The target was the fungal U6 snRNA-associated Sm-like protein LSm6.

Target sequence: MSSIKKESSSGSENTGPSVFLSEIIGSSVTVRLHNGVEYLGNLQSIDGYMNIVLDETKEFVGGDQARNYGDVFIRGNNVLYISEA

Starting minibinder: SISLKEISNLADNILEKVKNKEELKEKLKKAVFMHGGGVVMKSPSEKTKQDLINFISGIDLSEDDKKLFDRVSKDEKLFNILLMILGYELLSQ

Here is the predicted structure of the unmutated complex.
């Protein structure tokens, strides 16, 4: 599955990124932040601003798993991309 | 059916109306923490959760926001989301 990166769009119909995002709720995803940190978790919630809530979340720094967490909130301005795992 | 945007707006309104942000911040530290660019739940005790509910219930929110908060506070997942958003805003300073 490809990833969605933050972007502005002039689309006028209902087939854009929000349809994809709603289809991946409940799936395992990777979220990459601008600071190089990655989170792998179950996508609980996401909005059009790329605010993200994950569950059963694993944190990766430099490719190595550093920590295990439960619920994690990531503000959309910190998100570089999200992709299905 | 409560969207992440609705919860985010509620959090903004709480922060706009709260008189003692430092007290809210100290209560939030018992429930969440900032790590790796995200906000993480600490598995707070029922007392910690009830203290936060009581504190936020005392804020002079609009009637619509009071109703939304009541619904959010009764759903553990939604309440966790609200706390994490508030934590992001207050702990990322």
């Amino acid at each position: 599955m490809s990833s969605i990166k933050k972007e502005s769009s002039s689309g006028s119909e209902n087939t854009g990124p929000s349809v994809f995002l709603s289809e991946i709720i409940g799936s395992s995803v990777t979220v990459r932040l601008h600071n190089g940190v990655e989170y792998l978790g179950n996508l609980q919630s996401i909005d059009g601003y790329m605010n993200i809530v994950l569950d059963e979340t694993k944190e990766f720094v430099g490719g190595d798993q550093a920590r295990n967490y439960g619920d994690v909130f990531i503000r959309g301005n910190n998100v570089l991309y999200i992709s299905e795992a | 059916s409560i969207s992440l945007k609705e919860i985010s707006n509620l959090a903004d309104n709480i922060l706009e109306k709260v008189k003692n942000k430092e007290e809210l911040k100290e209560k939030l530290k018992k429930a969440v923490f900032m790590h790796g660019g995200g906000v993480v739940m600490k598995s707070p005790s029922e007392k910690t959760k009830q203290d936060l509910i009581n504190f936020i219930s005392g804020i002079d929110l609009s009637e619509d926001d009071k109703k939304l908060f009541d619904r959010v506070s009764k759903d553990e997942k939604l309440f966790n989301i609200l706390l994490m958003i508030l934590g992001y805003e207050l702990l990322s300073q």

All structures and outcomes here were predicted by computation, and none was measured in an experiment.

## Variant 1: L4H

In the starting design, which served as the first reference, L4 in binder helix 1 rested against target S45, I46, D47 and N51. L4H was predicted to weaken binding greatly. The variant could not be placed reliably on the target, so its contacts were unknown. A flat, polar ring may have fitted poorly where leucine's aliphatic side chain had been.

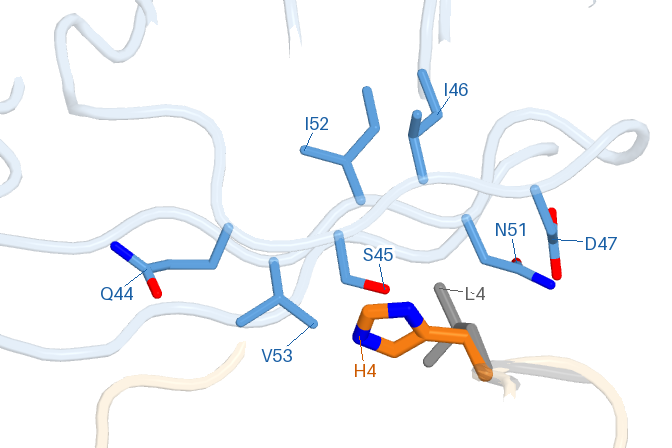
L4H overlaid on the reference pose near target S45, I46, D47 and N51, with the old side chain in gray, the new one in orange and target residues in blue. Each close-up shows one of several predicted models, with close polar atoms joined by dashes; the discussion ignores those that don't recur across predictions.

## Variant 2: L4T

L4T put a smaller, β-branched residue in place of the leucine lying against target S45, I46, D47 and N51. The binder bearing it was predicted to engage the target far less tightly than the reference did. No dependable model of the complex emerged. Threonine probably offered too little reach and nonpolar surface.

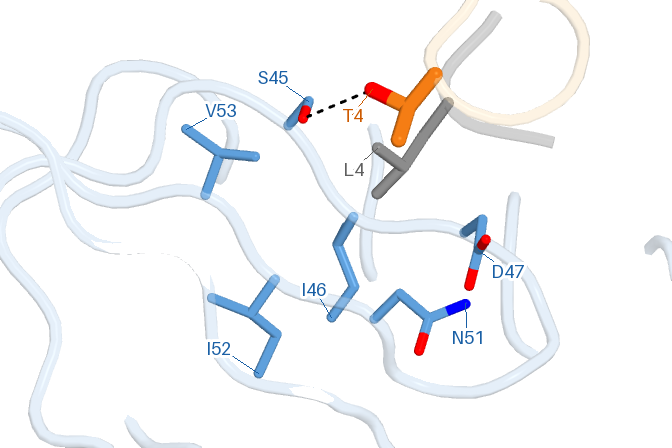
L4T beside target S45, I46, D47 and N51.

## Variant 3: L4K

L4K brought a positive charge to the same binder position, whose target contacts included the acidic D47. Versus the reference, this variant was expected to be much the weaker binder. Its placement was uncertain, and any attraction to D47 apparently could not replace leucine's packing.

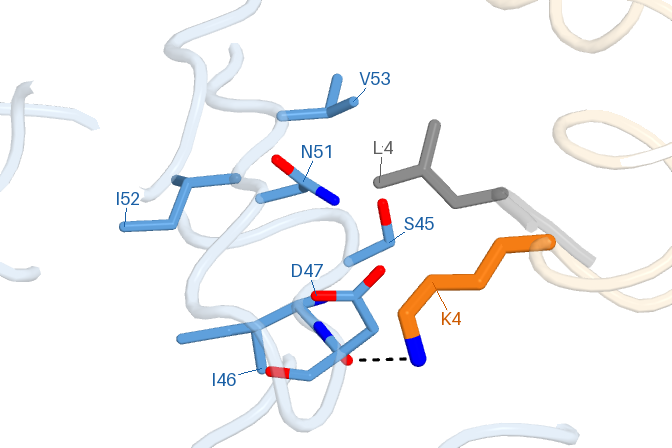
L4K with target D47 and nearby S45, I46 and N51.

## Variant 4: L4R

L4R replaced the leucine next to target I46 and D47 with a long side chain ending in a guanidinium group. The mutation sharply weakened predicted binding. Again there was no trustworthy bound structure, and the result suggested that nonpolar fit mattered more here than an opposite charge for D47.

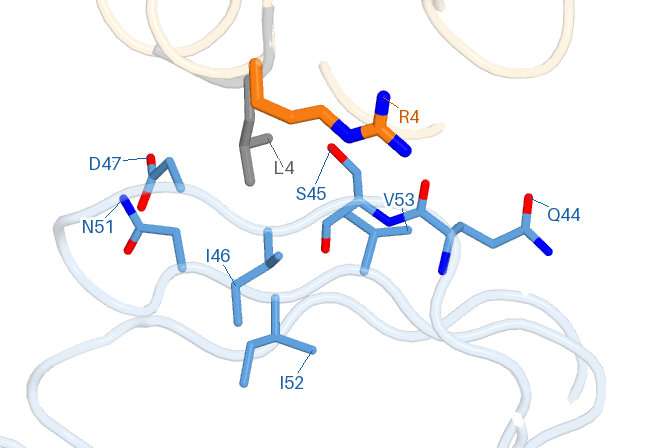
L4R superimposed on the reference pose, near target Q44 to D47 and N51 to V53.

## Variant 5: F33Y

F33Y added a hydroxyl to a ring in binder strand 1 that leaned on target Y69. The binder bearing it was predicted to engage the target more tightly than the reference did, and became the new reference. Y33 only grazed target Y69, so the contacts did not explain the gain.

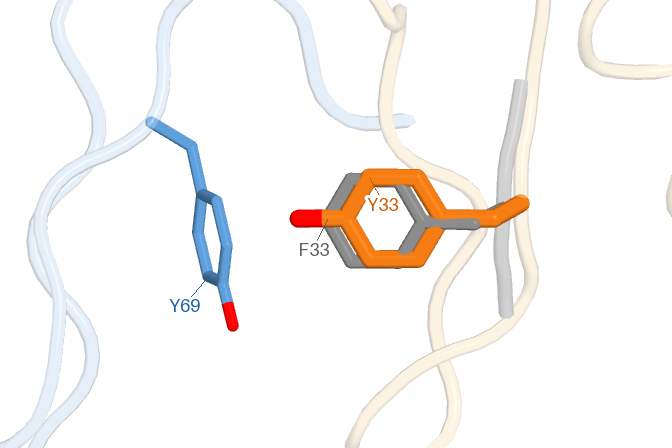
F33Y next to target Y69.

## Variant 6: G37D

G37D added an acidic side chain to a binder loop, where glycine had brushed target L33, N35, Y39, I74 and N78. Versus the F33Y reference, the variant was modelled as the weaker binder. D37 hydrogen-bonded to target N35 and lay against N78. Binder L4 gained contact with target V53, while binder V39 lost its packing against target F73. Making room for a side chain may have shifted the adjoining strand.

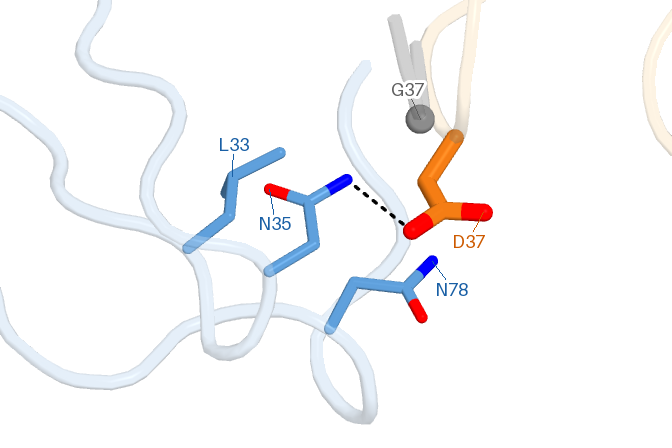
G37D among target L33, N35 and N78.

## Variant 7: L4A

L4A cut the binder side chain that covered target S45, I46, D47 and N51 down to a methyl group. It was predicted to weaken binding severely, and no reliable binding arrangement was found. Since alanine added neither charge nor bulk, the loss of leucine's packing was the simplest reading of all the mutations at this position.

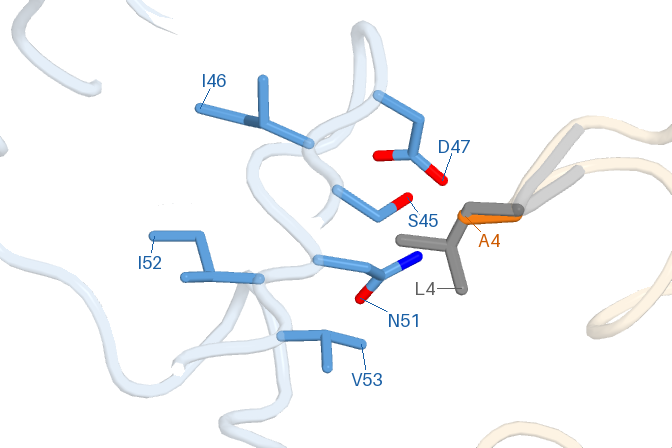
L4A facing target S45, I46, D47 and N51.

## Variant 8: G37N

G37N placed a neutral amide at the binder loop glycine that skimmed target L33, N35, Y39, I74 and N78. The resulting binder was expected to hold the target far less tightly than the reference did. N37 packed against target N78 and hydrogen-bonded to it, but binder H35 lost a backbone hydrogen bond to target Y39, and binder M41 stopped packing against target D71. With aspartate also disfavored, the loop probably depended on glycine's small size or backbone freedom.

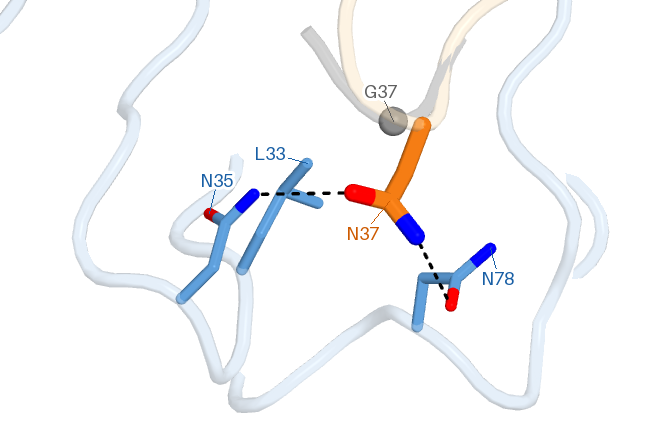
G37N near target L33, N35 and N78.

## Variant 9: N80Q

N80Q lengthened by one methylene a side chain in binder helix 5 that hydrogen-bonded to target D71. Versus the reference, this was computed to be a far weaker binder. Q80 made only glancing contact with D71, and the salt bridge from binder K77 to target D55 disappeared. The longer amide may have fitted poorly, though the lost bonds need not have been the whole cause.

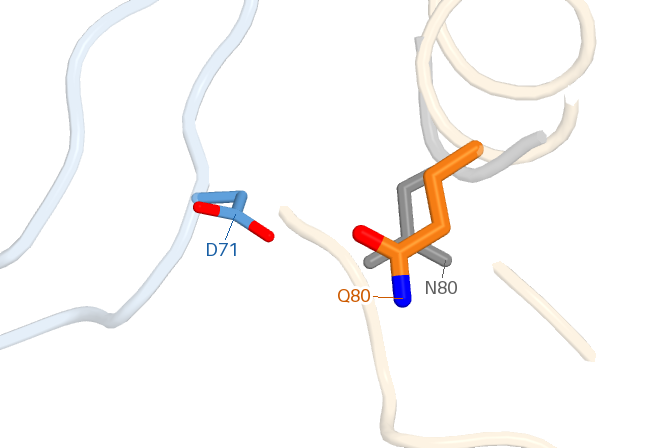
N80Q opposite target D71.

## Variant 10: V40I

V40I enlarged a residue in binder strand 2 that, in the reference, sat against target Y69. It improved predicted binding and was carried forward with F33Y. I40 reached both Y69 and V72 of the target. Elsewhere, binder L4 picked up target V53, and binder H35 no longer packed against Y69. The extra carbon likely filled nonpolar space while keeping the β-branching that suits a strand.

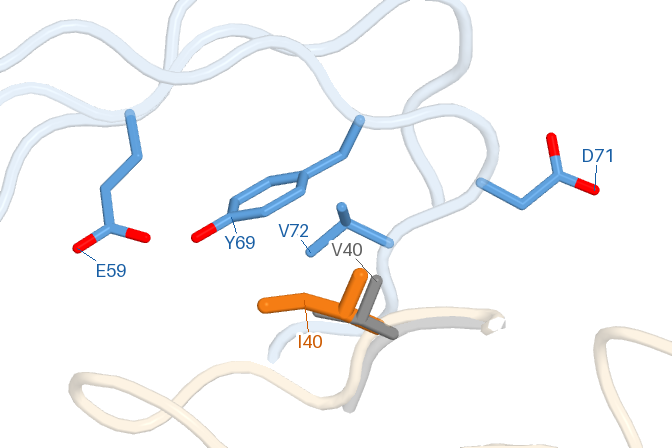
V40I with target E59, Y69, D71 and V72.

## Variant 11: M41R

M41R introduced a positive charge in binder strand 2, where methionine had met target D71 through both packing and a backbone-to-backbone hydrogen bond. The binder bearing it was predicted to engage the target much less tightly than the F33Y+V40I reference did. R41 kept both contacts and added a salt bridge to D71. However, binder G36 lost a backbone hydrogen bond to target N35, binder I40 came away from target V72, and binder K77 lost its salt bridge to target D55. Methionine's shape may have seated the strand better than arginine's.

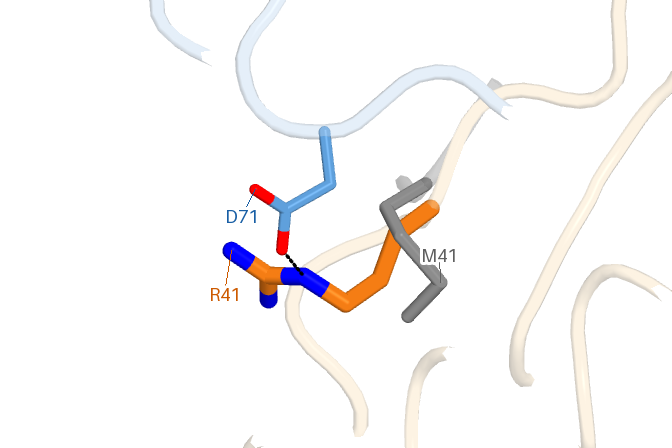
M41R beside target D71.

## Variant 12: G38I

G38I gave a bulky nonpolar side chain to a position in binder strand 2 that had lightly touched target Y39, V72 and F73. Versus the reference, the variant was predicted to be the stronger binder, and the reference became F33Y+G38I+V40I. I38 nestled against target Y39, V72 and I74. Covering this hydrophobic patch with a strand-favoring residue apparently outweighed the loss of binder H35's hydrogen bonds to target Y39 and E59, and of binder L4's contact with target V53.

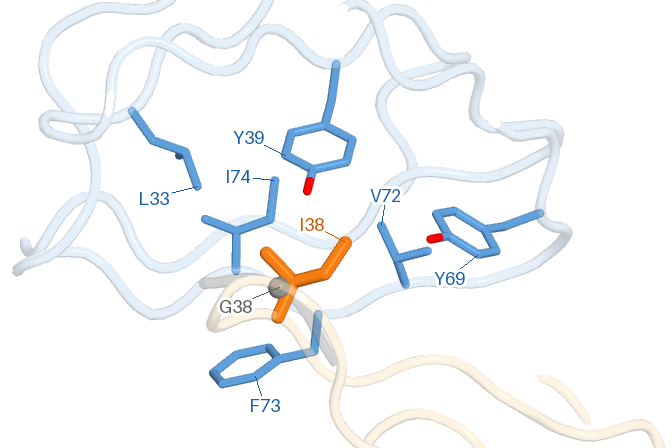
G38I among target L33, Y39, V72, F73 and I74.

## Variant 13: M41V

M41V put a short, branched residue at the binder strand position paired with target D71. It weakened modelled binding. V41 retained the backbone hydrogen bond and the packing with D71, so the contacts gave no clear cause. Together with M41R, the result suggested a preference for a flexible, uncharged side chain.

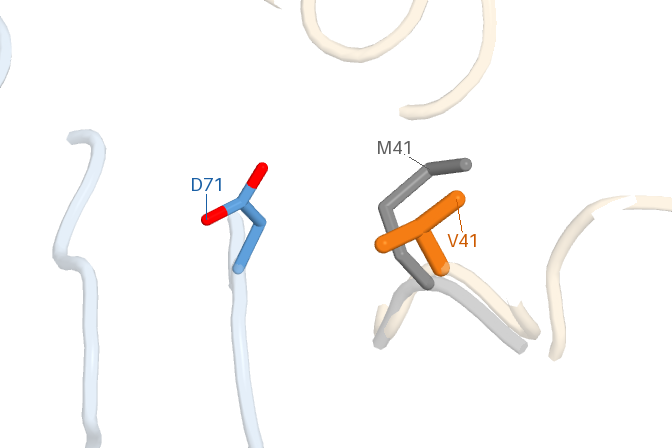
M41V next to target D71.

## Variant 14: E89P

E89P swapped in proline for a glutamate in binder helix 5 that formed a salt bridge with target R75. The binder bearing it was expected to engage the target about as tightly as the reference, which was retained. P89 had no stable target contact. Binder K77 lost its salt bridges to target D55 and D71, and binder N80 its hydrogen bond to D71, while binder Y88 gained a hydrogen bond to target N78. Either the new bond compensated or the lost polar contacts contributed little.

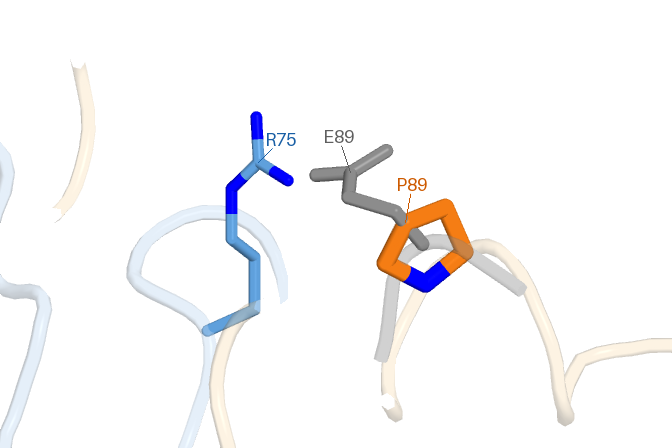
E89P near target R75.

## Variant 15: I81M

I81M placed a longer, unbranched side chain in binder helix 5, where isoleucine had contacted target V53. Versus the reference, the variant was predicted to be about as good a binder, and it was not adopted. M81 kept V53 and extended to target Q44 and S45. The cost of ordering a more flexible side chain may have offset the wider contact.

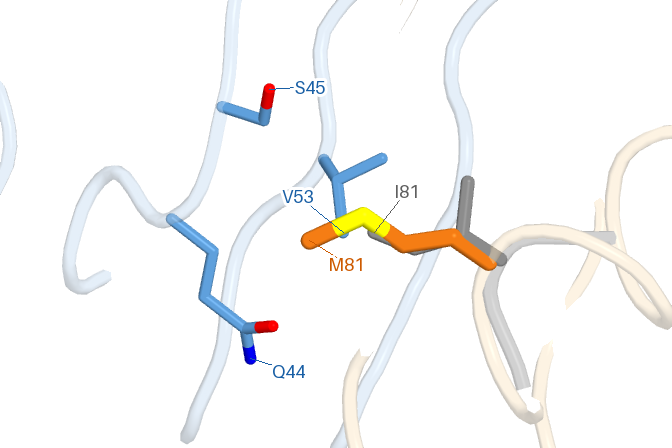
I81M with target Q44, S45 and V53.

## Variant 16: E89H

E89H exchanged the binder glutamate paired with target R75 for histidine. It had essentially no effect on predicted binding, and the reference stood. H89 made no lasting contact with the target, which suggested again that this salt bridge was dispensable.

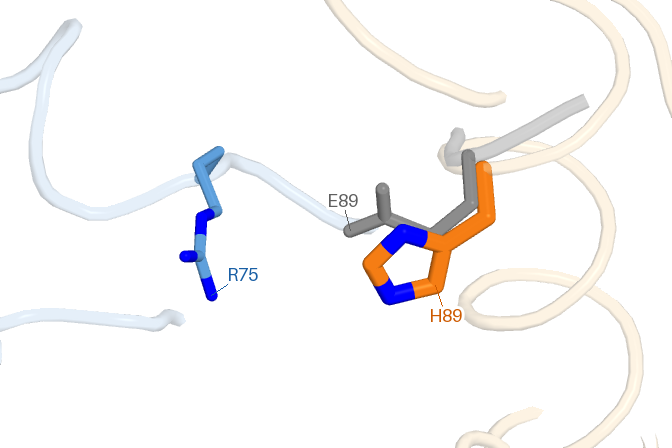
E89H opposite target R75.

## Variant 17: Y88E

Y88E put an acidic side chain in binder helix 5, in place of a ring lying against target F73 and R75. The binder bearing it was computed to engage the target about as tightly as the reference did, and was not carried forward. E88 still packed against both residues and formed a salt bridge with R75. Binder G37 gained a backbone hydrogen bond to target N78, while binder I40 lost contact with target V72. These gains and losses may have balanced out.

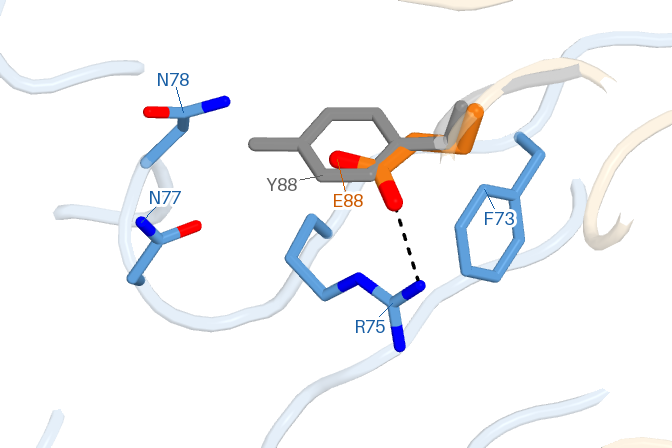
Y88E beside target F73, R75, N77 and N78.

## Resulting design

The best design overall was F33Y+G38I+V40I. It was predicted to bind far better than the starting design, and its interface was modelled with confidence.

Final sequence: SISLKEISNLADNILEKVKNKEELKEKLKKAVYMHGGIVIMKSPSEKTKQDLINFISGIDLSEDDKKLFDRVSKDEKLFNILLMILGYELLSQ

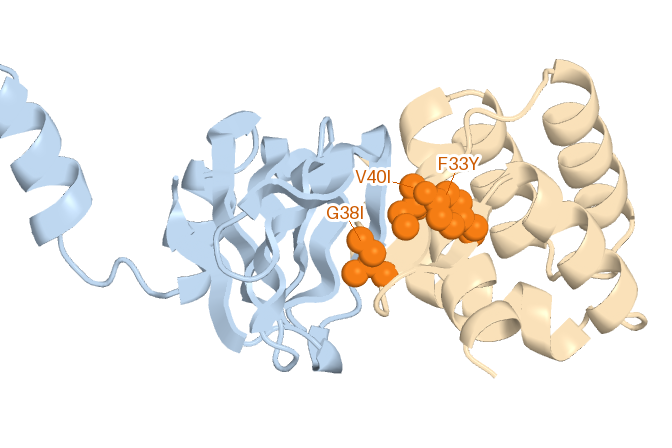
The whole complex, with the target in pale blue, the binder in pale orange and the side chains of F33Y+G38I+V40I as orange spheres.

## What LSm6 wanted from a binder

The predictions favored a binder strand paired with the target's, through backbone hydrogen bonds from binder V39 and M41 to target F73 and D71. Along it, isoleucines at binder positions 38 and 40 covered the hydrophobic surface of target Y39, Y69, V72 and I74. Leucine at binder position 4, against target S45, I46, D47 and N51, was strongly preferred to every smaller, polar or charged replacement tried. Among the residues compared, the models also favored glycine at binder position 37, methionine at 41, asparagine at 80 and, for unclear reasons, tyrosine at 33.

Binder helix 5 supplied further packing through I81 on target V53 and through M84, I85 and Y88 on target F73. Positions 81, 88 and 89 tolerated the mutations tried, while 84 and 85 were not varied. The predictions argued against replacing binder L4, lengthening N80, or trading G37 or M41 for a new polar contact, since the added hydrogen bonds and salt bridge came with lost contacts elsewhere and weaker modelled binding.